Q: How should a binder treat an arginine that sits close to several acids? That is the most distinctive feature of this site on the target, a DUF2190 domain-containing protein from a marine sediment metagenome. The sequence may be only one domain of it. A 74-residue minibinder is the first parent.

Target sequence: MAKNFEQVGNTLTVAESTLTHIDSGDGLVNSGEPCTFGAGDQFAGIAQIDAVATTTQIPVLRKGVHRLAVTGRDQVPADSAVAVGDALYIDVPEGQINKDGTLGVLLGYALGTVGAGLTATIPVMMKDG
Starting binder sequence: NPPYMSEEELRRRRRKEKLQAKLAIIRRLMRETRAALREARRSGASSSEIRKLEAILRRLERLERKAMRELAAV

Folding the sequences together gives this model.
């Protein structure tokens, strides 16, 4: 048993104020929302609860398969169909999950398809498994 | 939350804060793209690479203007 073990890292709990997330509709992160945190946006995952304040501690699930709205758009930018296995990114400037790795933060990989320029909910495997 | 603030006022404040955070992200990306563009020009990068960086910067400038308009409308 390693004495330096802290916790299983599938879920990391962080303050809402440290999260970058896609939907700015009500201003705070909501359950099911893709988000990133850390210097250089190194971590990505899915928020598990609604925030009620900027101090709310948000469990962020970093693993698994999640059904997420994905838009068929690339980094050019151009309409670009999503194929199974394509890398998908959280594109905060556009407010989308799409194929743009230049502006976006890697979230995971598509397990479904989306037509070019369309938005559809598909399963997405998180980058960490 | 402060007394006397309606749910509508709280929702508007939260939206404003998130739009401000979004603007901060866009502005950080603009600074990084400008730095990358300066380095590419100094190091003699291809015209294709320079045009790509310029296009990214123009796109970010448009997104900044859009977010600023959304913020002003809150």
């Amino acid at each position: 048993m390693a004495k330096n073990f802290e916790q299983v890292g599938n879920t990391l709990t962080v303050a809402e104020s440290t999260l970058t997330h896609i939907d700015s509709g009500d201003g705070l992160v909501n359950s099911g929302e893709p988000c990133t945190f850390g210097a250089g946006d190194q971590f990505a995952g899915i928020a598990q609860i609604d925030a009620v304040a900027t101090t709310t501690q948000i469990p962020v699930l970093r693993k698994g398969v999640h059904r997420l709205a994905v838009t068929g758009r690339d980094q050019v930018p151009a309409d670009s169909a999503v194929a199974v296995g394509d890398a998908l990114y959280i594109d905060v400037p556009e407010g989308q999950i799409n194929k743009d790795g230049t502006l976006g933060v890697l979230l995971g990989y598509a397990l479904g398809t989306v037509g070019a320029g369309l938005t559809a909910t598909i399963p997405v495997m998180m980058k960490d498994g | 939350n402060p007394p006397y603030m309606s749910e509508e006022e709280l929702r508007r404040r939260r939206r404003k804060e998130k739009l401000q955070a979004k603007l901060a992200i866009i502005r950080r990306l603009m600074r990084e793209t400008r730095a990358a563009l300066r380095e590419a020009r100094r190091s003699g990068a291809s015209s294709s690479e320079i045009r790509k960086l310029e296009a990214i910067l123009r796109r970010l400038e448009r997104l900044e203007r859009k977010a600023m308009r959304e913020l002003a409308a809150v």

The arginine is target Arg73, with target Asp91, Glu94 and Asp100 nearby. What does the binder place there?

A: Another arginine, Arg59 in the binder's second helix. It lies near Arg73, a like charge, but forms salt bridges with all three acids and rests against target Pro77 and Leu103. The binder's first helix covers target loops around His21 and Gly27 and reaches target Pro93. All of this is computed: a model predicts both the structures and how well each design binds, and no experiment has tested either.

Q: The first candidate makes two changes, Lys18 to Arg in helix 1 and Arg59 to Tyr in helix 2. How does it fare?

A: It is a much poorer predicted binder, so the parent stays. In the parent, Lys18 pairs with target Glu16 and touches target His21, Ser24 and Gly27, while Arg59 holds the three acids. The model finds no dependable placement for the candidate, so its new contacts can't be read. Tyr59 has no positive charge to offer the acids, which may contribute, but the two changes can't be separated.

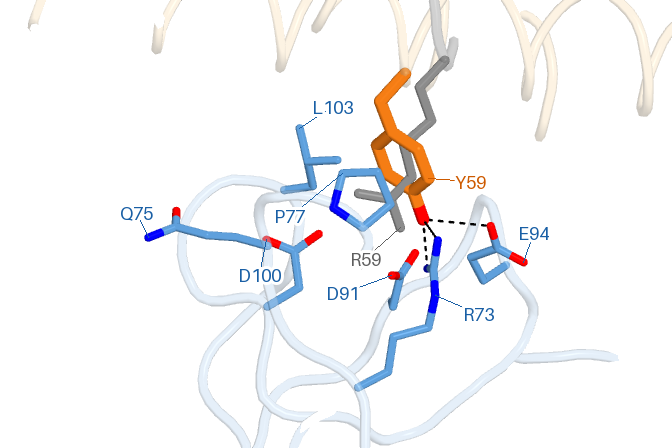
Arg59 to Tyr, with the old side chain in gray, the new one in orange and target residues including Arg73, Asp91, Glu94 and Asp100 in blue. In every panel, a dashed line is a polar contact in that particular model; only those that persist from model to model count as bonds in the text.

Q: Next, from the same parent, Leu19 to Ile in helix 1 with Arg59 to Phe. Does a plain aromatic ring serve at 59?

A: Computed binding goes down, and the parent is kept. Leu19 has no steady contact with the target, whereas Arg59 has its salt bridges. Phe, like Tyr, can't replace that charge, which is a likely part of the loss. Again the placement is too uncertain to show what the new side chains do, and the changes arrive together.

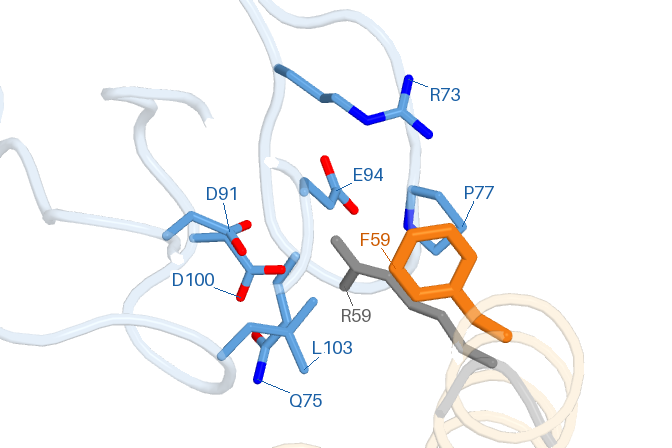
Arg59 to Phe near target Arg73, Asp91, Glu94, Asp100 and Leu103.

Q: Now a single change in helix 1, Arg14 to Lys. The positive charge remains. Is that enough?

A: No, it is a poorer predicted binder, and the parent stands. Arg14 lies against target Gly27 and Leu28. With Lys the model no longer commits to one arrangement. Charge is conserved, so its loss can't be the reason, and the contacts offer no other.

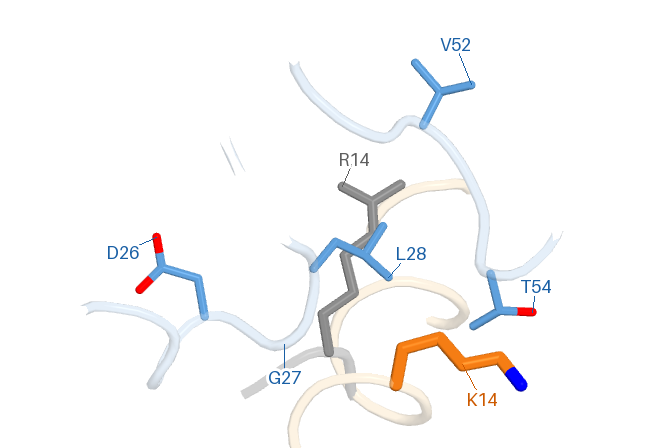
Arg14 to Lys beside target Gly27 and Leu28.

Q: Two more in helix 1: Lys22 to Phe and Arg28 to Tyr. What happens?

A: Predicted affinity decreases sharply, so neither change is carried forward. Lys22 rests on target Val92 and Pro93, and Arg28 forms a salt bridge with target Asp41. Tyr can't form that salt bridge, which may matter. The candidate's own placement is unreliable, and the share owed to Phe22 is unknown.

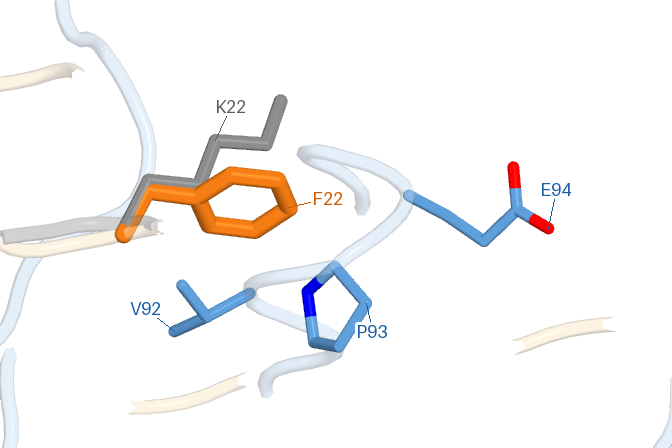
Lys22 to Phe, laid onto the parent's pose, near target Val92, Pro93 and Glu94.

Q: The next candidate puts Phe at two lysine positions, Lys18 in helix 1 and Lys52 in helix 2. What is the verdict?

A: It is a better predicted binder and becomes the new parent. Lys18 gives up its salt bridge with target Glu16, and Phe18 instead packs against target His21, Ile22 and Asp23. Lys52 had no steady contact, while Phe52 reaches target Gln75. Binder Leu60 also gains target Pro93, and Arg11 loses target Asp26. The broader aromatic contact probably helps, though the pair can't be split.

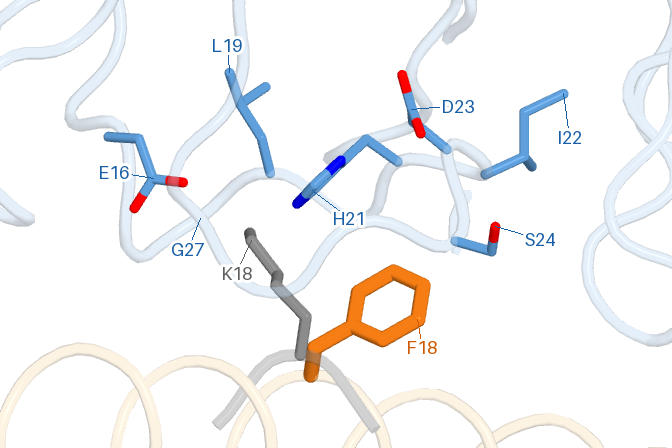
Lys18 to Phe near target Glu16, His21, Ile22 and Asp23.

Q: From that parent, Ala21 to Leu in helix 1. Could a larger side chain find something to hold?

A: Hardly, and computed binding goes down; Ala21 is retained. Ala21 has no steady target contact, and Leu21 manages only a slight touch on the target's own Leu19. The added bulk seems to earn little there, but the contacts don't show what makes the candidate worse.

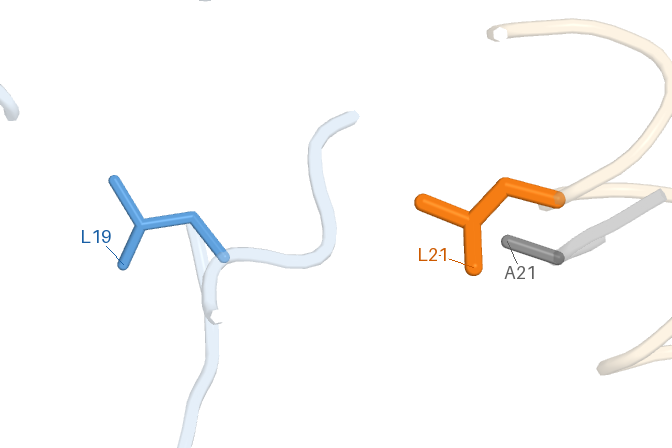
Ala21 to Leu beside target Leu19.

Q: Phe returns at position 59, this time with Arg62 to Lys, both in helix 2. Is it different on the new parent?

A: It is still a poorer predicted binder, and the parent is unchanged. Here Arg59 pairs with target Asp100 and touches target Pro77 and Leu103. Phe59 keeps those two neighbours and adds target Glu94, but the salt bridge is gone, a plausible cost. Arg62 sits near the like-charged Arg73 of the target, and Lys62 makes no steady contact. Binder Leu60 also loses target Pro93. The two changes remain entangled.

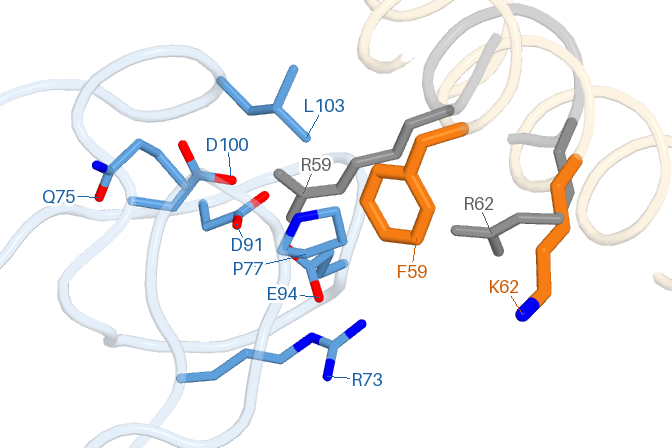
Arg59 to Phe and Arg62 to Lys around target Arg73, Glu94, Asp100 and Leu103.

Q: Leu29 in helix 1 now becomes Asn, alone. Can a polar side chain work there?

A: This is predicted to be strongly damaging, so Leu29 remains. In the parent it packs on target Pro93. Asn is polar and smaller, a poor match for that greasy contact, which probably explains the drop. No trustworthy placement emerges for the candidate.

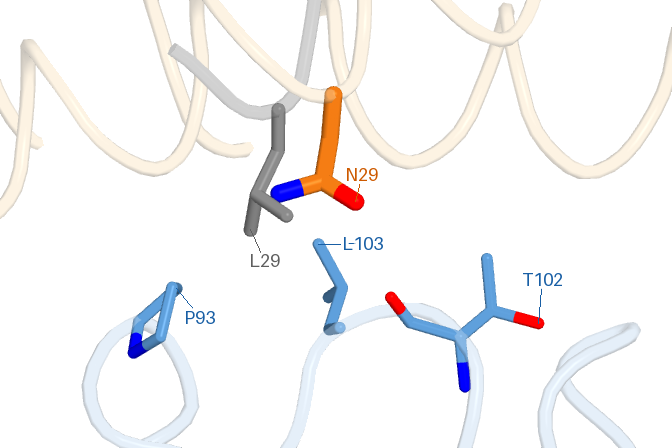
Leu29 to Asn near target Pro93, Thr102 and Leu103.

Q: The same position again, Leu29 to Val. This one stays hydrophobic. Does it hold up?

A: Predicted affinity decreases here too, and the parent is kept. The whole binder shifts: Val29 touches target Leu103 instead of Pro93, and Leu60 also leaves Pro93. In return, binder Ile25 reaches Pro93 and Arg15 pairs with target Asp23. Val is shorter than Leu, so it may fill this spot less well despite its suitable polarity.

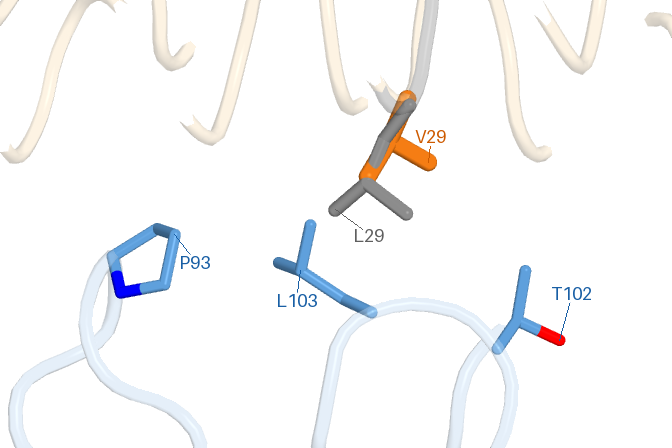
Leu29 to Val near target Pro93, Thr102 and Leu103.

Q: Back to position 18, where Phe18 becomes Pro. What does the model make of it?

A: It is a far poorer predicted binder, and Phe18 stays in the parent. Phe18 covers target His21, Ile22 and Asp23. Pro lacks the aromatic ring and tends to disrupt a helix, so both contact and shape probably suffer. The model gives no clear placement.

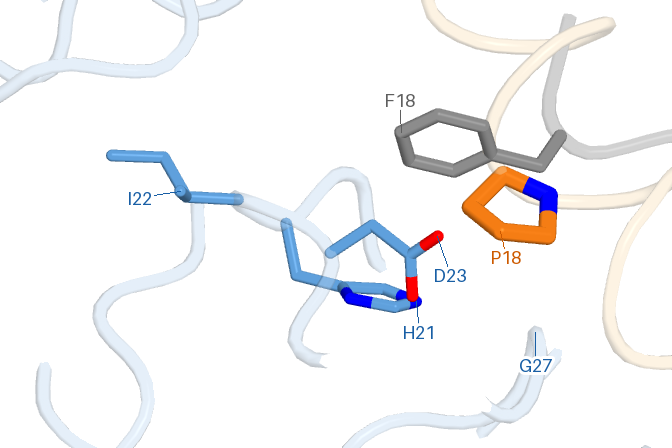
Phe18 to Pro near target His21, Ile22 and Asp23.

Q: Two changes in helix 2 follow, Phe52 to Tyr and Leu63 to Ile. Both are modest. Are they tolerated?

A: Not as a pair: computed binding goes down and the parent holds. Phe52 touches target Gln75, and Leu63 lies against target Pro93 and Glu94. Both replacements are close in size to the originals, and the candidate's placement is unclear, so the contacts don't say which change hurts or why.

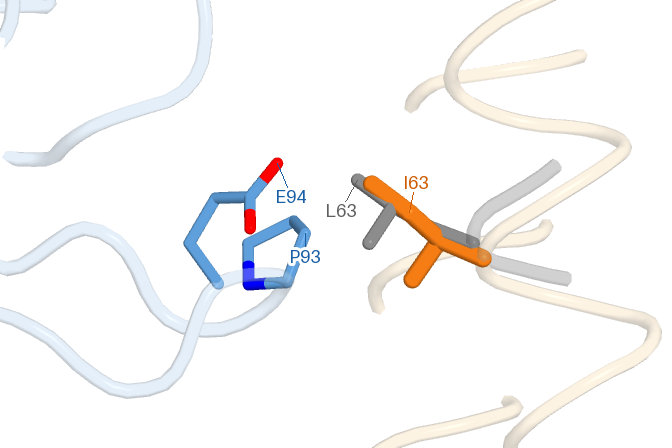
Leu63 to Ile beside target Pro93 and Glu94.

Q: Helix 1 next, with Ile26 to Leu and Leu29 to Met. Both remain hydrophobic. What is the result?

A: The pair is predicted to be badly damaging, and neither change is kept. Ile26 and Leu29 both pack on target Pro93. Greasy character is preserved, so the altered shapes may fit less well against the proline. That is tentative, because the new arrangement is unresolved and the changes come together.

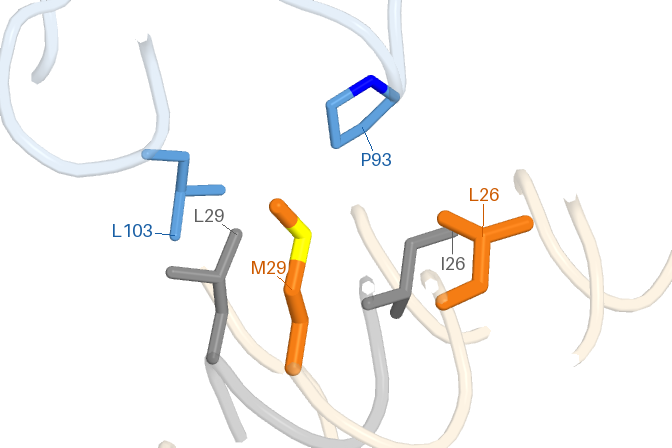
Ile26 to Leu and Leu29 to Met near target Pro93 and Leu103.

Q: A small trim in helix 1, Ile25 to Val, on its own. Does it matter?

A: Yes, it is predicted to be advantageous, and Val25 joins the parent. Ile25 touches target Thr20 and Val92, while Val25 keeps only Val92. The slightly smaller side chain may simply fit better, but the contact list, which gets shorter, doesn't explain the gain.

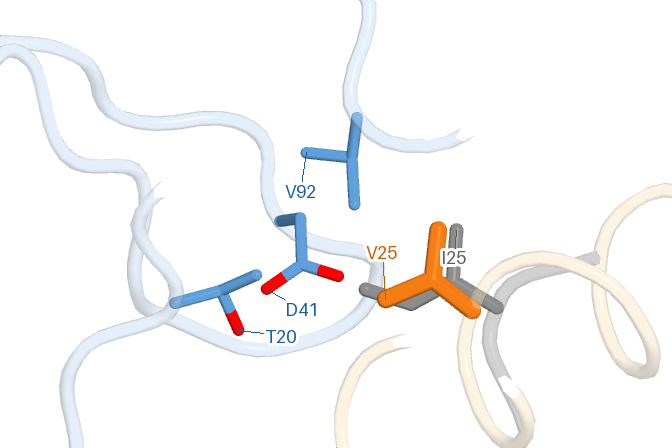
Ile25 to Val near target Thr20, Asp41 and Val92.

Q: With Val25 in place, Ser48 becomes Ala and Leu63 becomes His, both in helix 2. How does that compare?

A: The two are about level in predicted binding, so the parent is not replaced. Position 48 has no steady contact either way. His63 still lies against target Pro93 and Glu94, and adds hydrogen bonds to Glu94 and to the backbone of Pro93. Elsewhere, Arg59 loses salt bridges with target Asp91 and Glu94, and Leu60 loses Pro93. These gains and losses may roughly cancel.

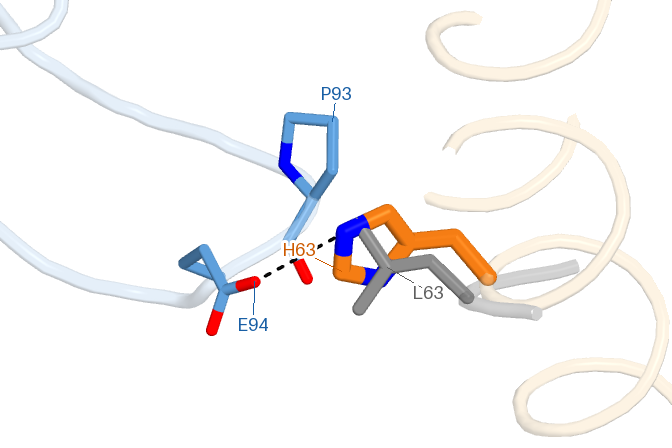
Leu63 to His beside target Pro93 and Glu94.

Q: Position 14 comes up again, now Arg14 to Asn. This removes the charge. What follows?

A: Predicted affinity increases, and Asn14 enters the parent. Arg14 packs on target Gly27 and Leu28, and its side chain hydrogen-bonds to the backbone of target Val52. Asn14 keeps the first two and drops the hydrogen bond. A compact polar residue seems to suit this spot, yet the contacts don't reveal why it does better.

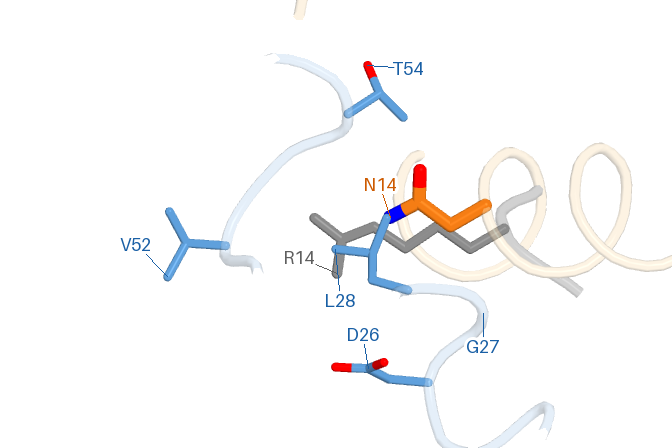
Arg14 to Asn near target Gly27, Leu28 and Val52.

Q: Leu60 in helix 2 becomes Asn. Does a polar residue do as well there?

A: No, computed binding falls a long way, and the parent keeps Leu60. Leu60 packs on target Pro93 and Leu103, and Asn60 only grazes them. Binder Ile56 picks up Leu103, evidently without making up the difference. A polar side chain against two hydrophobic residues is the likely problem.

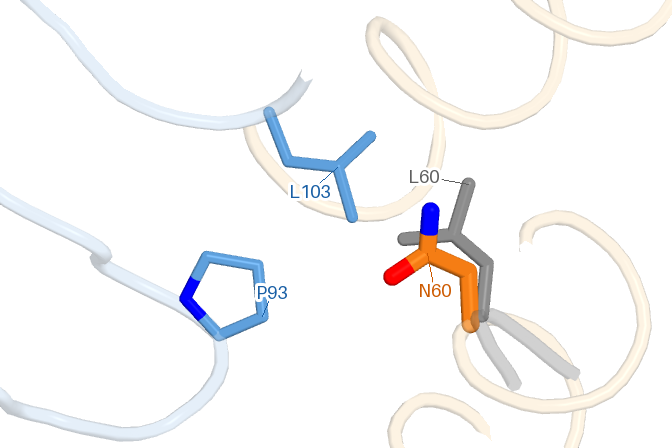
Leu60 to Asn beside target Pro93 and Leu103.

Q: Arg15 to Lys in helix 1 now comes with Ile56 to Thr in helix 2. Where does this pair land?

A: It is a better predicted binder, and both changes pass into the parent. Arg15 hydrogen-bonds to target Ser24, while Lys15 only brushes target Gly25, Asp26 and Gly27. Position 56 makes the same faint contact with target Thr102 and Leu103 before and after. The gains lie elsewhere: Val25 reaches target Pro93, Phe52 reaches Thr102 and Arg59 reaches Leu103, while Lys22 loses Pro93. Those added contacts may help, but neither change can claim the credit.

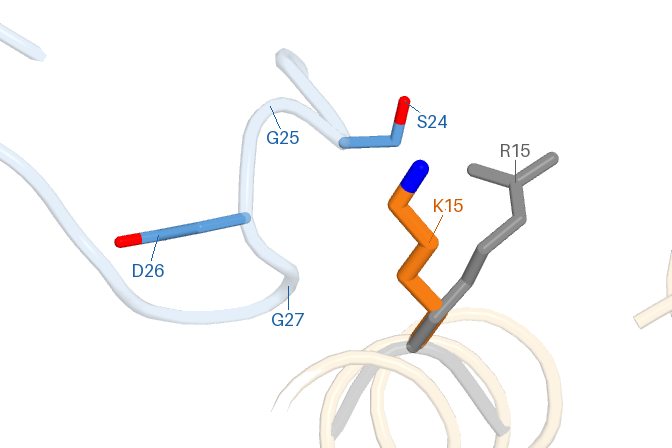
Arg15 to Lys near target Ser24, Gly25, Asp26 and Gly27.

Q: Leu63 to His is tried again, this time alone. Does the newer parent change the answer?

A: It is predicted to be tolerated, with no real difference, so the parent keeps Leu63. His63 again touches target Pro93 and Glu94, with hydrogen bonds to Glu94 and the backbone of Pro93. Lys22 regains Pro93 as Val25 loses it. The new polar contacts seem to offset what Leu offered, without improving on it.

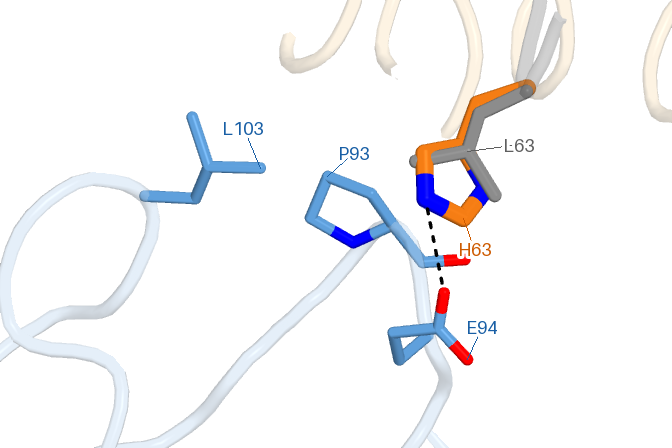
Leu63 to His near target Pro93, Glu94 and Leu103.

Q: Which design stands as the overall best, then?

A: The parent carrying Asn14, Lys15, Phe18, Val25, Phe52 and Thr56. It is a far better predicted binder than the start, and its modelled interface is confident.

Final binder sequence: NPPYMSEEELRRRNKKEFLQAKLAVIRRLMRETRAALREARRSGASSSEIRFLEATLRRLERLERKAMRELAAV

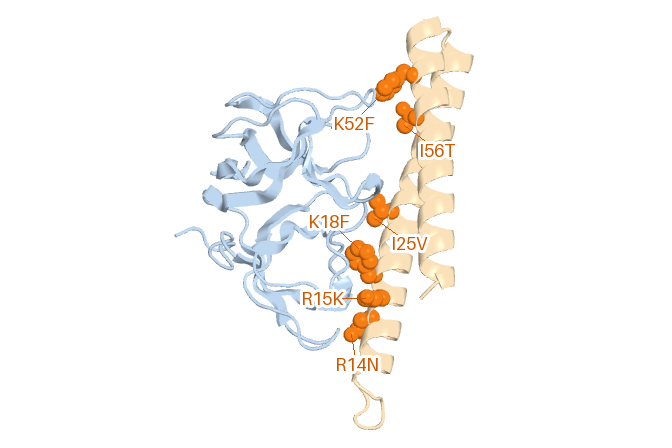
The whole final complex, with the target in pale blue, the binder in pale orange and the side chains that differ from the start as orange spheres.

Q: What does this target want from a binder?

A: The predictions favor a hydrophobic patch over target Pro93 and Leu103. Leu29 and Leu60 carry much of it: Asn is strongly damaging at either, and even Val is poorer at 29. Ile26 and Val25 add to the patch, with Val preferred to Ile at 25. Position 63 is more forgiving, since His matches Leu there.

Near target Arg73, the predictions favor keeping Arg59, which pairs with Asp100. Tyr and Phe both do worse, though always alongside another change. Arg28, paired with target Asp41, also looks worth keeping, on the weaker evidence of one double change.

Around target His21 to Asp23, Phe18 looks suitable and Pro should be avoided. Phe52 arrived together with Phe18, so its own value is unsettled, as are those of Lys15 and Thr56. Beside target Gly27 and Leu28, Asn14 is preferred to Arg or Lys, for reasons the contacts leave open. Extra bulk at Ala21 is best avoided.